Substitutions in a nanobody directed against RutR

The surface covered by this nanobody was a largely helical face of RutR, an HTH-type transcriptional regulator from Eubacteriales. It combined exposed leucines, a helix bearing both charged and nonpolar side chains, and a short polar loop. Every structure and contact described here was computed, and every verdict on binding was drawn from those models without experimental measurement.

Target sequence: MSERECHTSVKERIINIALEEFAQNGYQSASTNVICKKAKVSKGLLYHYYGSKENLYLSVLRYFIDEFKENITIYIEDSNKKGIDYISEYFNAKFKFFGENPQYSKLVLNLLLNNNIEGAEILANEFEEYNNVLLYEIIKNIDFNPKFNRNKAFELIVMIGSKLEEKHMKDIESKDKHIVIEEFRKDHKIMLEMVFEGIDK

Starting nanobody: QVQLQESGGGLVQPGGSLRLSCAASGSDLDGYIAGWYRQAPGKQREPVAISLYSTVTAYAEPVKGRFTISRDNAQNKVYLQMNSLKPEDTAVYYCWLRSLAFGTDSWGQGTQVTVSS

Co-folded model of the target and the binder:
Amino acid sequence: MSERECHTSVKERIINIALEEFAQNGYQSASTNVICKKAKVSKGLLYHYYGSKENLYLSVLRYFIDEFKENITIYIEDSNKKGIDYISEYFNAKFKFFGENPQYSKLVLNLLLNNNIEGAEILANEFEEYNNVLLYEIIKNIDFNPKFNRNKAFELIVMIGSKLEEKHMKDIESKDKHIVIEEFRKDHKIMLEMVFEGIDK
Amino acid sequence: QVQLQESGGGLVQPGGSLRLSCAASGSDLDGYIAGWYRQAPGKQREPVAISLYSTVTAYAEPVKGRFTISRDNAQNKVYLQMNSLKPEDTAVYYCWLRSLAFGTDSWGQGTQVTVSS
């Protein structure tokens, strides 16, 4: 194994442990001493890679955003799907990502709670814009019935996705996560089918 | 438009407890991040507690272990249980919602909490 590969593995170990620490405790209460202990690295090595607690936090946020984008990109690039299936895959990927990784949801809440760090606010805006633009691009290519306003169709699809996320995420800690993710997938698909096909014959 | 109405503020002695309530109308709470902010005299408004999906919560450091946010989506209410109150908790407390769908914020008018002997 090359020295460069070993270096990358150490940086990933630090980032994953730091992510858990920041998610659990928030930026202010997070301890670089605890991070070093759990990652089995010296303070000197941690600061060599990241420079400061703030830079480490920004690196954690960047890591989170990149992981999220990678998960969504895989679903988009693998899809020859159109319309309703494409929307379903986007929402399924997002729900699965946060359902399997509750630390990411906590990280997002702590970011909202304590965003007096300018770099963190910039990254939060990037994450939000990515989600909005991607969903808009997916919906843009749907051939909606011209009788209906496209912006209202977009609002409806987003409201359905967000509402179902809230409904099913309530169960993520009290049930088997894989069962909850599958229940969301089925429920969301049915709801979208009703919208796209209509419920009144 | 979501409208928010806080209640439960008042005067309390150090070490005491209060429970703030926020009633939402115009929409249900599903699909919102819910929270409480506070503003002490001469200070900036600051976040106190926030809740996502009714299951994920986060708290500002000065209130960790003393305050608990909760939601009752069936009754369209958000609560803040404040225990072991200190004089530095004296502030106007604001209920806050952020739409997950649209990113828009809604604020209540605030309720005064005063902690003094």

Residues are numbered sequentially along each chain, without an antibody numbering scheme. In the starting model, the binder's CDR2 lay across target L109, L112 and L113 and reached E165 and E166. From CDR1, D28 and D30 formed salt bridges with target K163, while A101 and F102 of CDR3 rested against target V158 and E155, respectively. Framework residues E61 and K64 were hydrogen-bonded to target S29 and the backbone of target N25. Each mutant was made from, and compared with, the best design so far, called the baseline.

1. V56L left predicted binding essentially unchanged. In CDR2, the valine had nestled against target S105, K106 and L109, whereas the leucine only grazed them. Leucine is one carbon larger and branches farther from the backbone, but in this setting its extra reach produced no closer fit. The starting design remained the baseline.

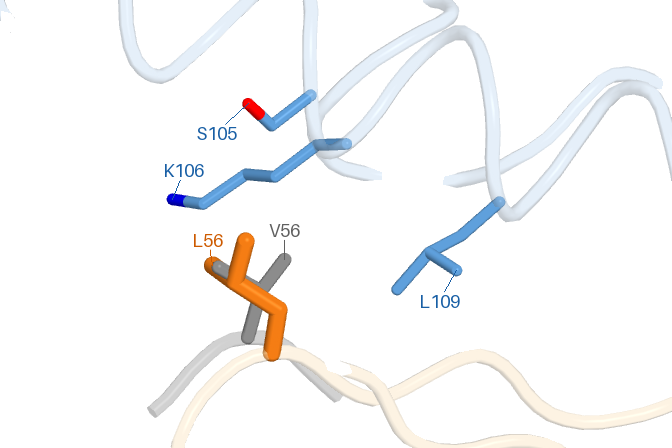
V56L beside target S105, K106 and L109, with the old side chain in gray, the new one in orange and the target's residues in blue. Each close-up shows one of several predicted models, with close polar atoms joined by dashes; the text follows the consensus of the predictions, so the two can differ.

2. S51P was predicted to impair binding severely. This CDR2 serine had made no consistent contact with the target, yet the proline mutant could not be placed on RutR with confidence. Proline restricts the backbone and lacks an amide hydrogen, so it may have distorted the segment that positions the binder's I50 and L52 against the target leucines. The serine was kept.

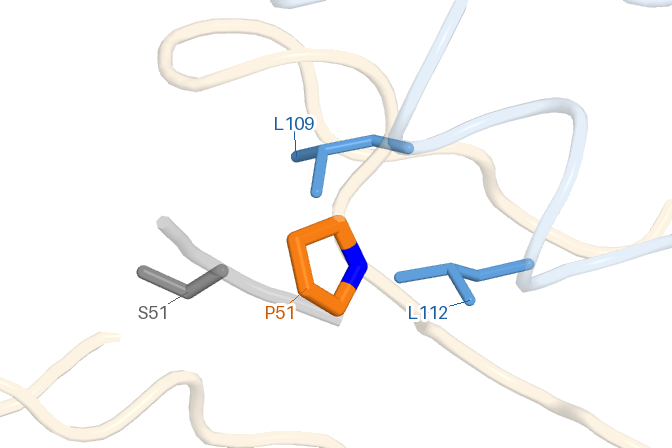
S51P near target L109 and L112, with the mutant overlaid on the earlier design's pose.

3. With D28F/T57V, the modelled interface improved greatly. In CDR1, residue 28 exchanged its salt bridge to target K163 for contact between a phenyl ring and target M159, whose flexible, nonpolar side chain suits such a partner. In CDR2, residue 57 lost a backbone hydrogen bond to target K106, and the valine merely brushed L109. New hydrogen bonds joined binder Y32 to target E155, Y53 to E165, and the backbone of S54 to E166. Binder D30 also drew away from target E166, perhaps easing repulsion between like charges, while Y53 left target M169 and V56 left K106. The ring's new contact was a plausible source of the gain, but the two substitutions were not separated. Both entered the baseline.

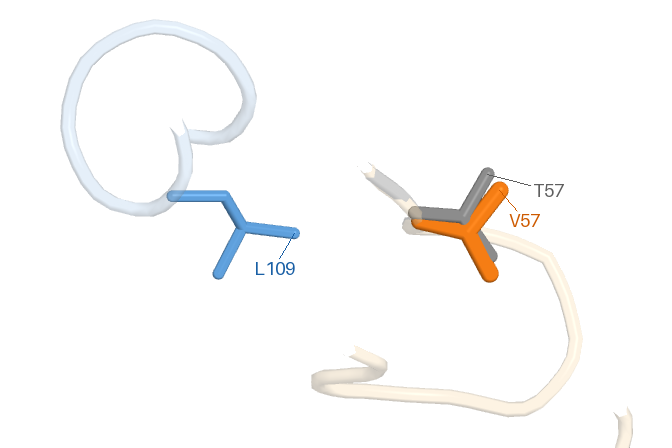
T57V beside target L109, with the old binder overlaid on the new pose.

4. V56L, made on this new baseline, improved the modelled interface. Leucine now sat firmly against target S105 and L109, the same partners the valine had in this background. Elsewhere, binder F102 gained contact with target E155, while Y32 lost its hydrogen bond to that glutamate and L52 lost contact with target L109. These exchanges did not clearly explain the gain. Because the same substitution had been neutral in mutant 1, its value appeared to depend on how the neighboring substitutions had seated the binder. L56 was carried forward.

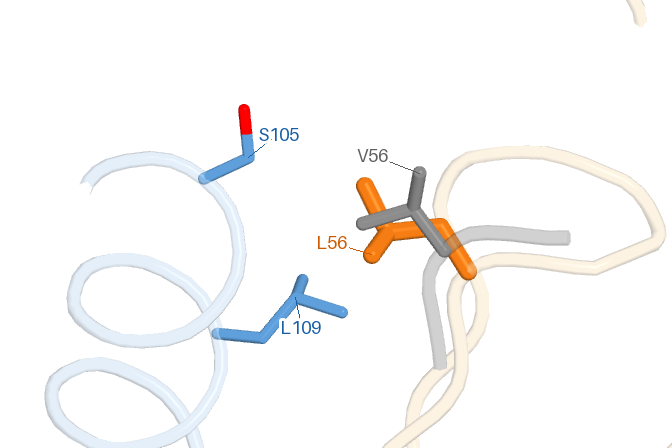
V56L beside target S105 and L109.

5. The modelled interface deteriorated sharply with F28D/F102Y. The restored CDR1 aspartate gave up target M159 and only skimmed K163, without recovering the original salt bridge. In CDR3, the phenylalanine had lain against target N151, F154 and E155. Tyrosine added a hydrogen bond to E155 but held on to neither of the other residues. Binder Y53 also lost its bond to target E165, and A101 parted from target F154. New contacts from binder D30, L52 and Y53 to target K163, L109 and M169, respectively, did not compensate. Loss of nonpolar packing in both loops was a likely cause, although neither substitution could be blamed alone. Both were discarded.

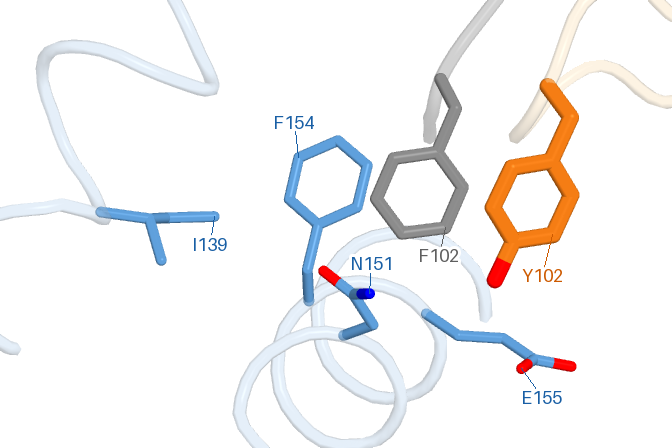
F102Y among target I139, N151, F154 and E155.

6. A58D was predicted to improve binding. The CDR2 alanine had touched target L109, and the aspartate reached L113 as well. Binder I33 also gained contact with target L112, and I50 with L109. A carboxylate is an unusual partner for leucines, and it formed no salt bridge, so the benefit may have come indirectly from better seating of the neighboring nonpolar side chains. D58 joined the baseline.

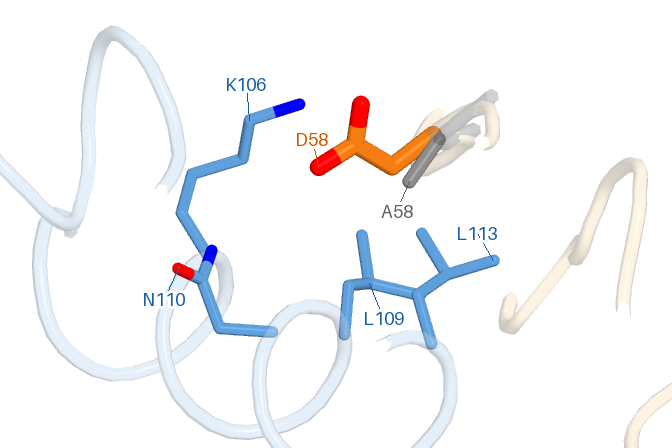
A58D among target K106, L109, N110 and L113.

7. V57T/D58A, which restored two starting residues in CDR2, was predicted to impair binding. Threonine, like valine, lay at the fringe of target L109, and its former backbone bond to K106 did not return. Alanine still touched both target L109 and L113, so reaching L113 was not unique to aspartate. Binder I33, however, lost target L112, the contact it had gained in mutant 6. This was consistent with an indirect role for D58, although the effect of residue 57 remained unresolved. The baseline kept V57 and D58.

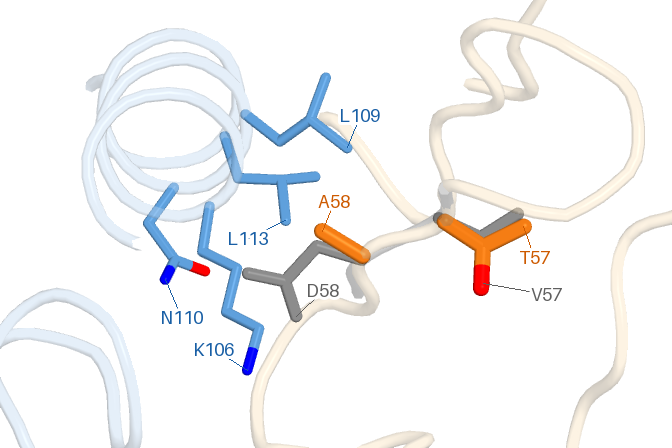
V57T/D58A near target K106, L109, N110 and L113.

8. Y59F caused the modelled interface to deteriorate. Either ring at this CDR2 position made only glancing contact with target L113, but removal of the hydroxyl was accompanied by loss of the hydrogen bond from binder E61 to target S29. The tyrosine may have helped to orient the adjoining framework toward that polar loop, and it was retained.

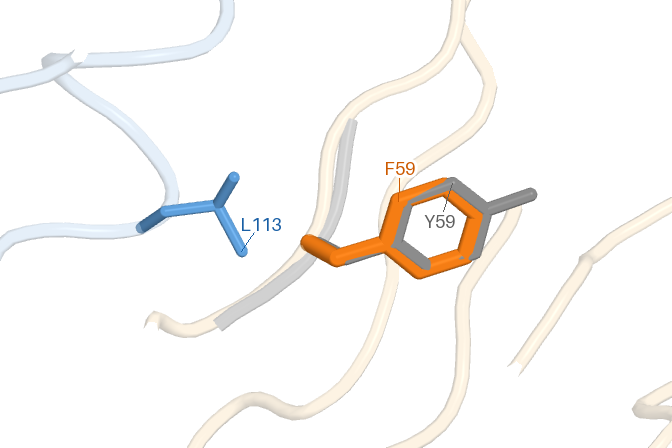
Y59F beside target L113.

9. A101W brought a large fall in predicted binding. The CDR3 alanine had fitted closely against target F154, E155 and V158, and with tryptophan in its place no reliable binding arrangement emerged. Although the site was partly hydrophobic, room for a methyl group need not mean room for an indole, and crowding was the simplest interpretation. Alanine stayed.

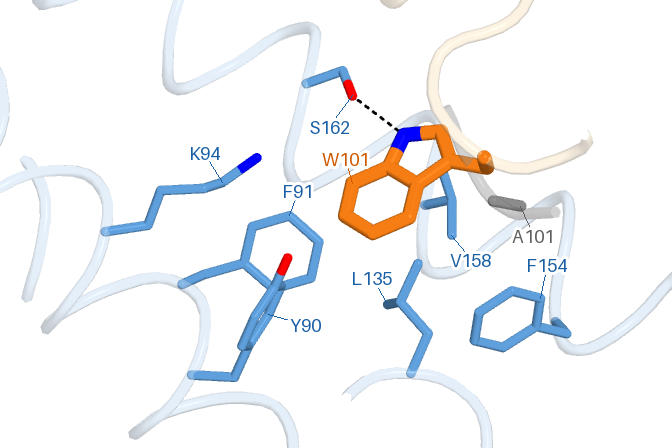
A101W with target Y90, F91, K94, L135, F154, V158 and S162.

10. I33L was predicted to impair binding. Isoleucine in CDR1 had pressed against target L112, which leucine scarcely reached. Binder I50 also lost contact with target L109, and A101 with target E155. The two isomers have the same volume and similar hydrophobicity, so the difference probably lay in shape, with isoleucine's branch near the backbone better suited to this site. The substitution was not adopted.

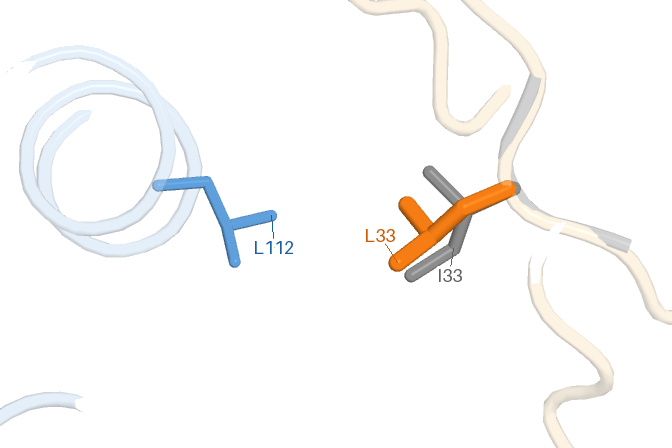
I33L beside target L112.

11. With I50L, the modelled interface deteriorated. The CDR2 isoleucine had spanned target L109, L112 and L113, whereas leucine lost L109 and the binder shifted on the surface. Binder R71 gained a salt bridge to target E166, and Y53 and L56 gained contacts with target M169 and K106. Against this, binder D30 left target M159, A101 left F154, and Y53 lost its hydrogen bond to E165. The branching of I50 thus seemed to help set the position of the whole binder, and isoleucine was kept.

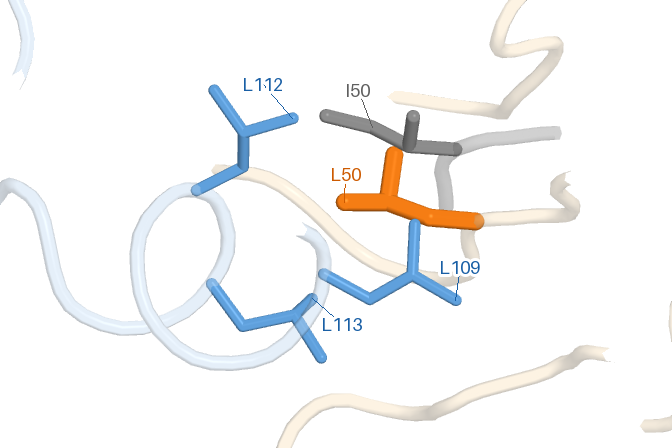
I50L against target L109, L112 and L113.

12. F28L made no appreciable difference to predicted binding. Leucine lay against target M159 just as phenylalanine had, suggesting that this CDR1 site could use a sizeable nonpolar side chain whether or not it was aromatic. With nothing gained, F28 remained in the baseline.

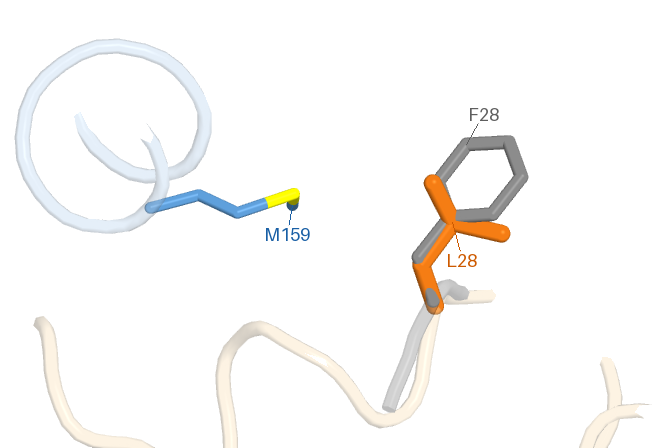
F28L beside target M159.

13. Predicted binding was impaired by S27Y/Y59L. The CDR1 serine had lightly touched target K152 and E155, but the much larger tyrosine found no stable partner. In CDR2, leucine was as marginal to target L113 as tyrosine had been. These small contact changes explained little, and the substitutions were not separated, although the result agreed with the preference for Y59 in mutant 8. Neither was retained.

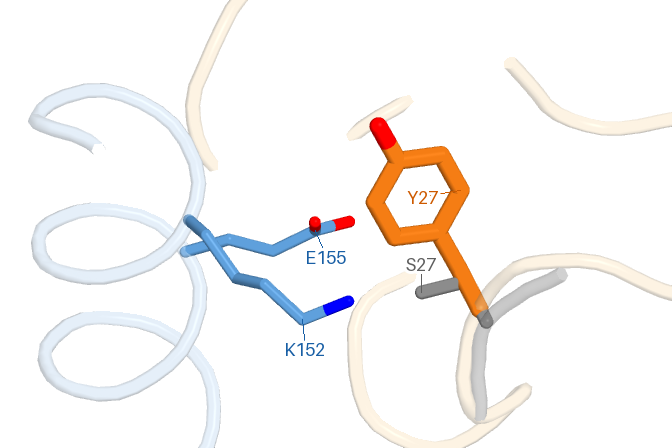
S27Y near target K152 and E155.

14. D30S was predicted to impair binding drastically. The CDR1 aspartate had rested against target M159, and the serine mutant yielded no trustworthy model of the complex. That contact alone hardly accounted for so large an effect. The carboxylate may have supported the loop's conformation or offered a general attraction to nearby target K163. D30 was preserved.

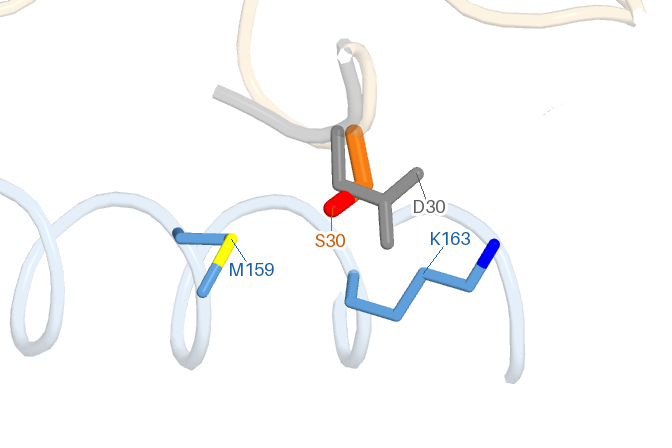
D30S near target M159 and K163, with the mutant overlaid on the earlier design's pose.

15. On making S54N, the modelled interface deteriorated markedly. The CDR2 serine had been hydrogen-bonded to target E166 through both backbone and side chain, while asparagine made only faint contact with it. Binder A101 also lost target E155, and a new hydrogen bond from D58 to target N110 did not offset the losses. Asparagine can donate hydrogen bonds, but its longer side chain probably could not reproduce the compact geometry of serine. The baseline was unchanged.

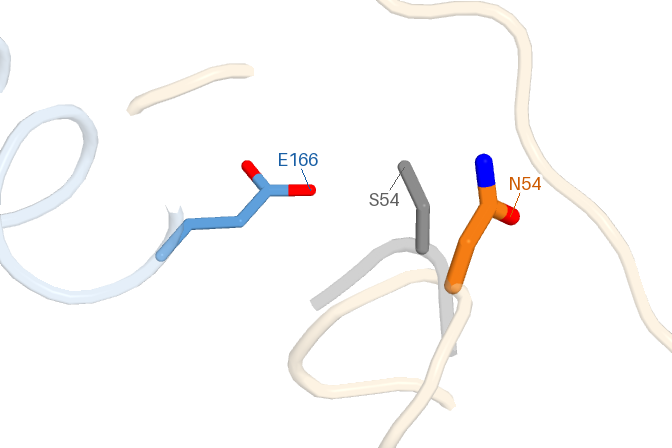
S54N beside target E166.

The best design overall was mutant 6, which carried D28F/V56L/T57V/A58D. Its interface was modelled with confidence, and its predicted binding was far better than that of the starting nanobody.

Final sequence: QVQLQESGGGLVQPGGSLRLSCAASGSFLDGYIAGWYRQAPGKQREPVAISLYSTLVDYAEPVKGRFTISRDNAQNKVYLQMNSLKPEDTAVYYCWLRSLAFGTDSWGQGTQVTVSS

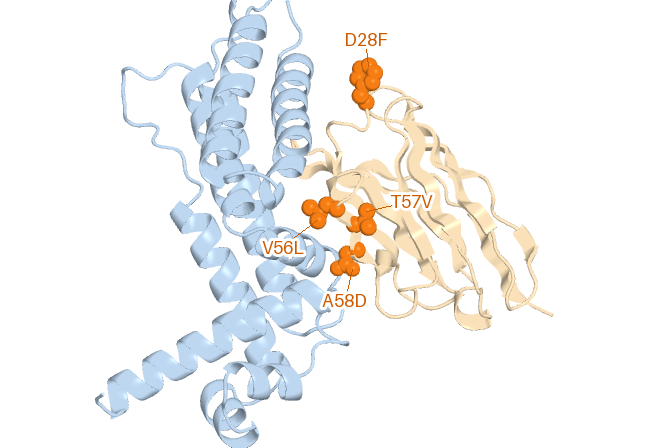
The final complex, with the target in pale blue, the binder in pale orange and the side chains that differ from the start as orange spheres.

Taken together, the predictions favored closely fitted nonpolar side chains over the target's L109, L112 and L113: isoleucine at binder positions 33 and 50, supported by framework P47 and, in the improved background, L56. Aspartate was preferred at 58, possibly for an indirect reason, while the separate value of V57 was not established. At target M159, phenylalanine or leucine served equally at binder position 28, alongside aspartate at 30. The patch around target F154, E155 and V158 suited a small residue at 101, with the phenylalanine at 102 retained beside it.

Polar contacts completed the favored interface. Binder S54 bonded to target E166, Y53 to E165, R98 to E128, and E61 and K64 to the region of N25 and S29, with tyrosine preferred at nearby binder position 59. The models argued against proline at 51, great bulk at 101, serine at 30, asparagine at 54, and leucine in place of either interface isoleucine. They also gave no reason to accept a new hydrogen bond or salt bridge at the expense of the existing fit.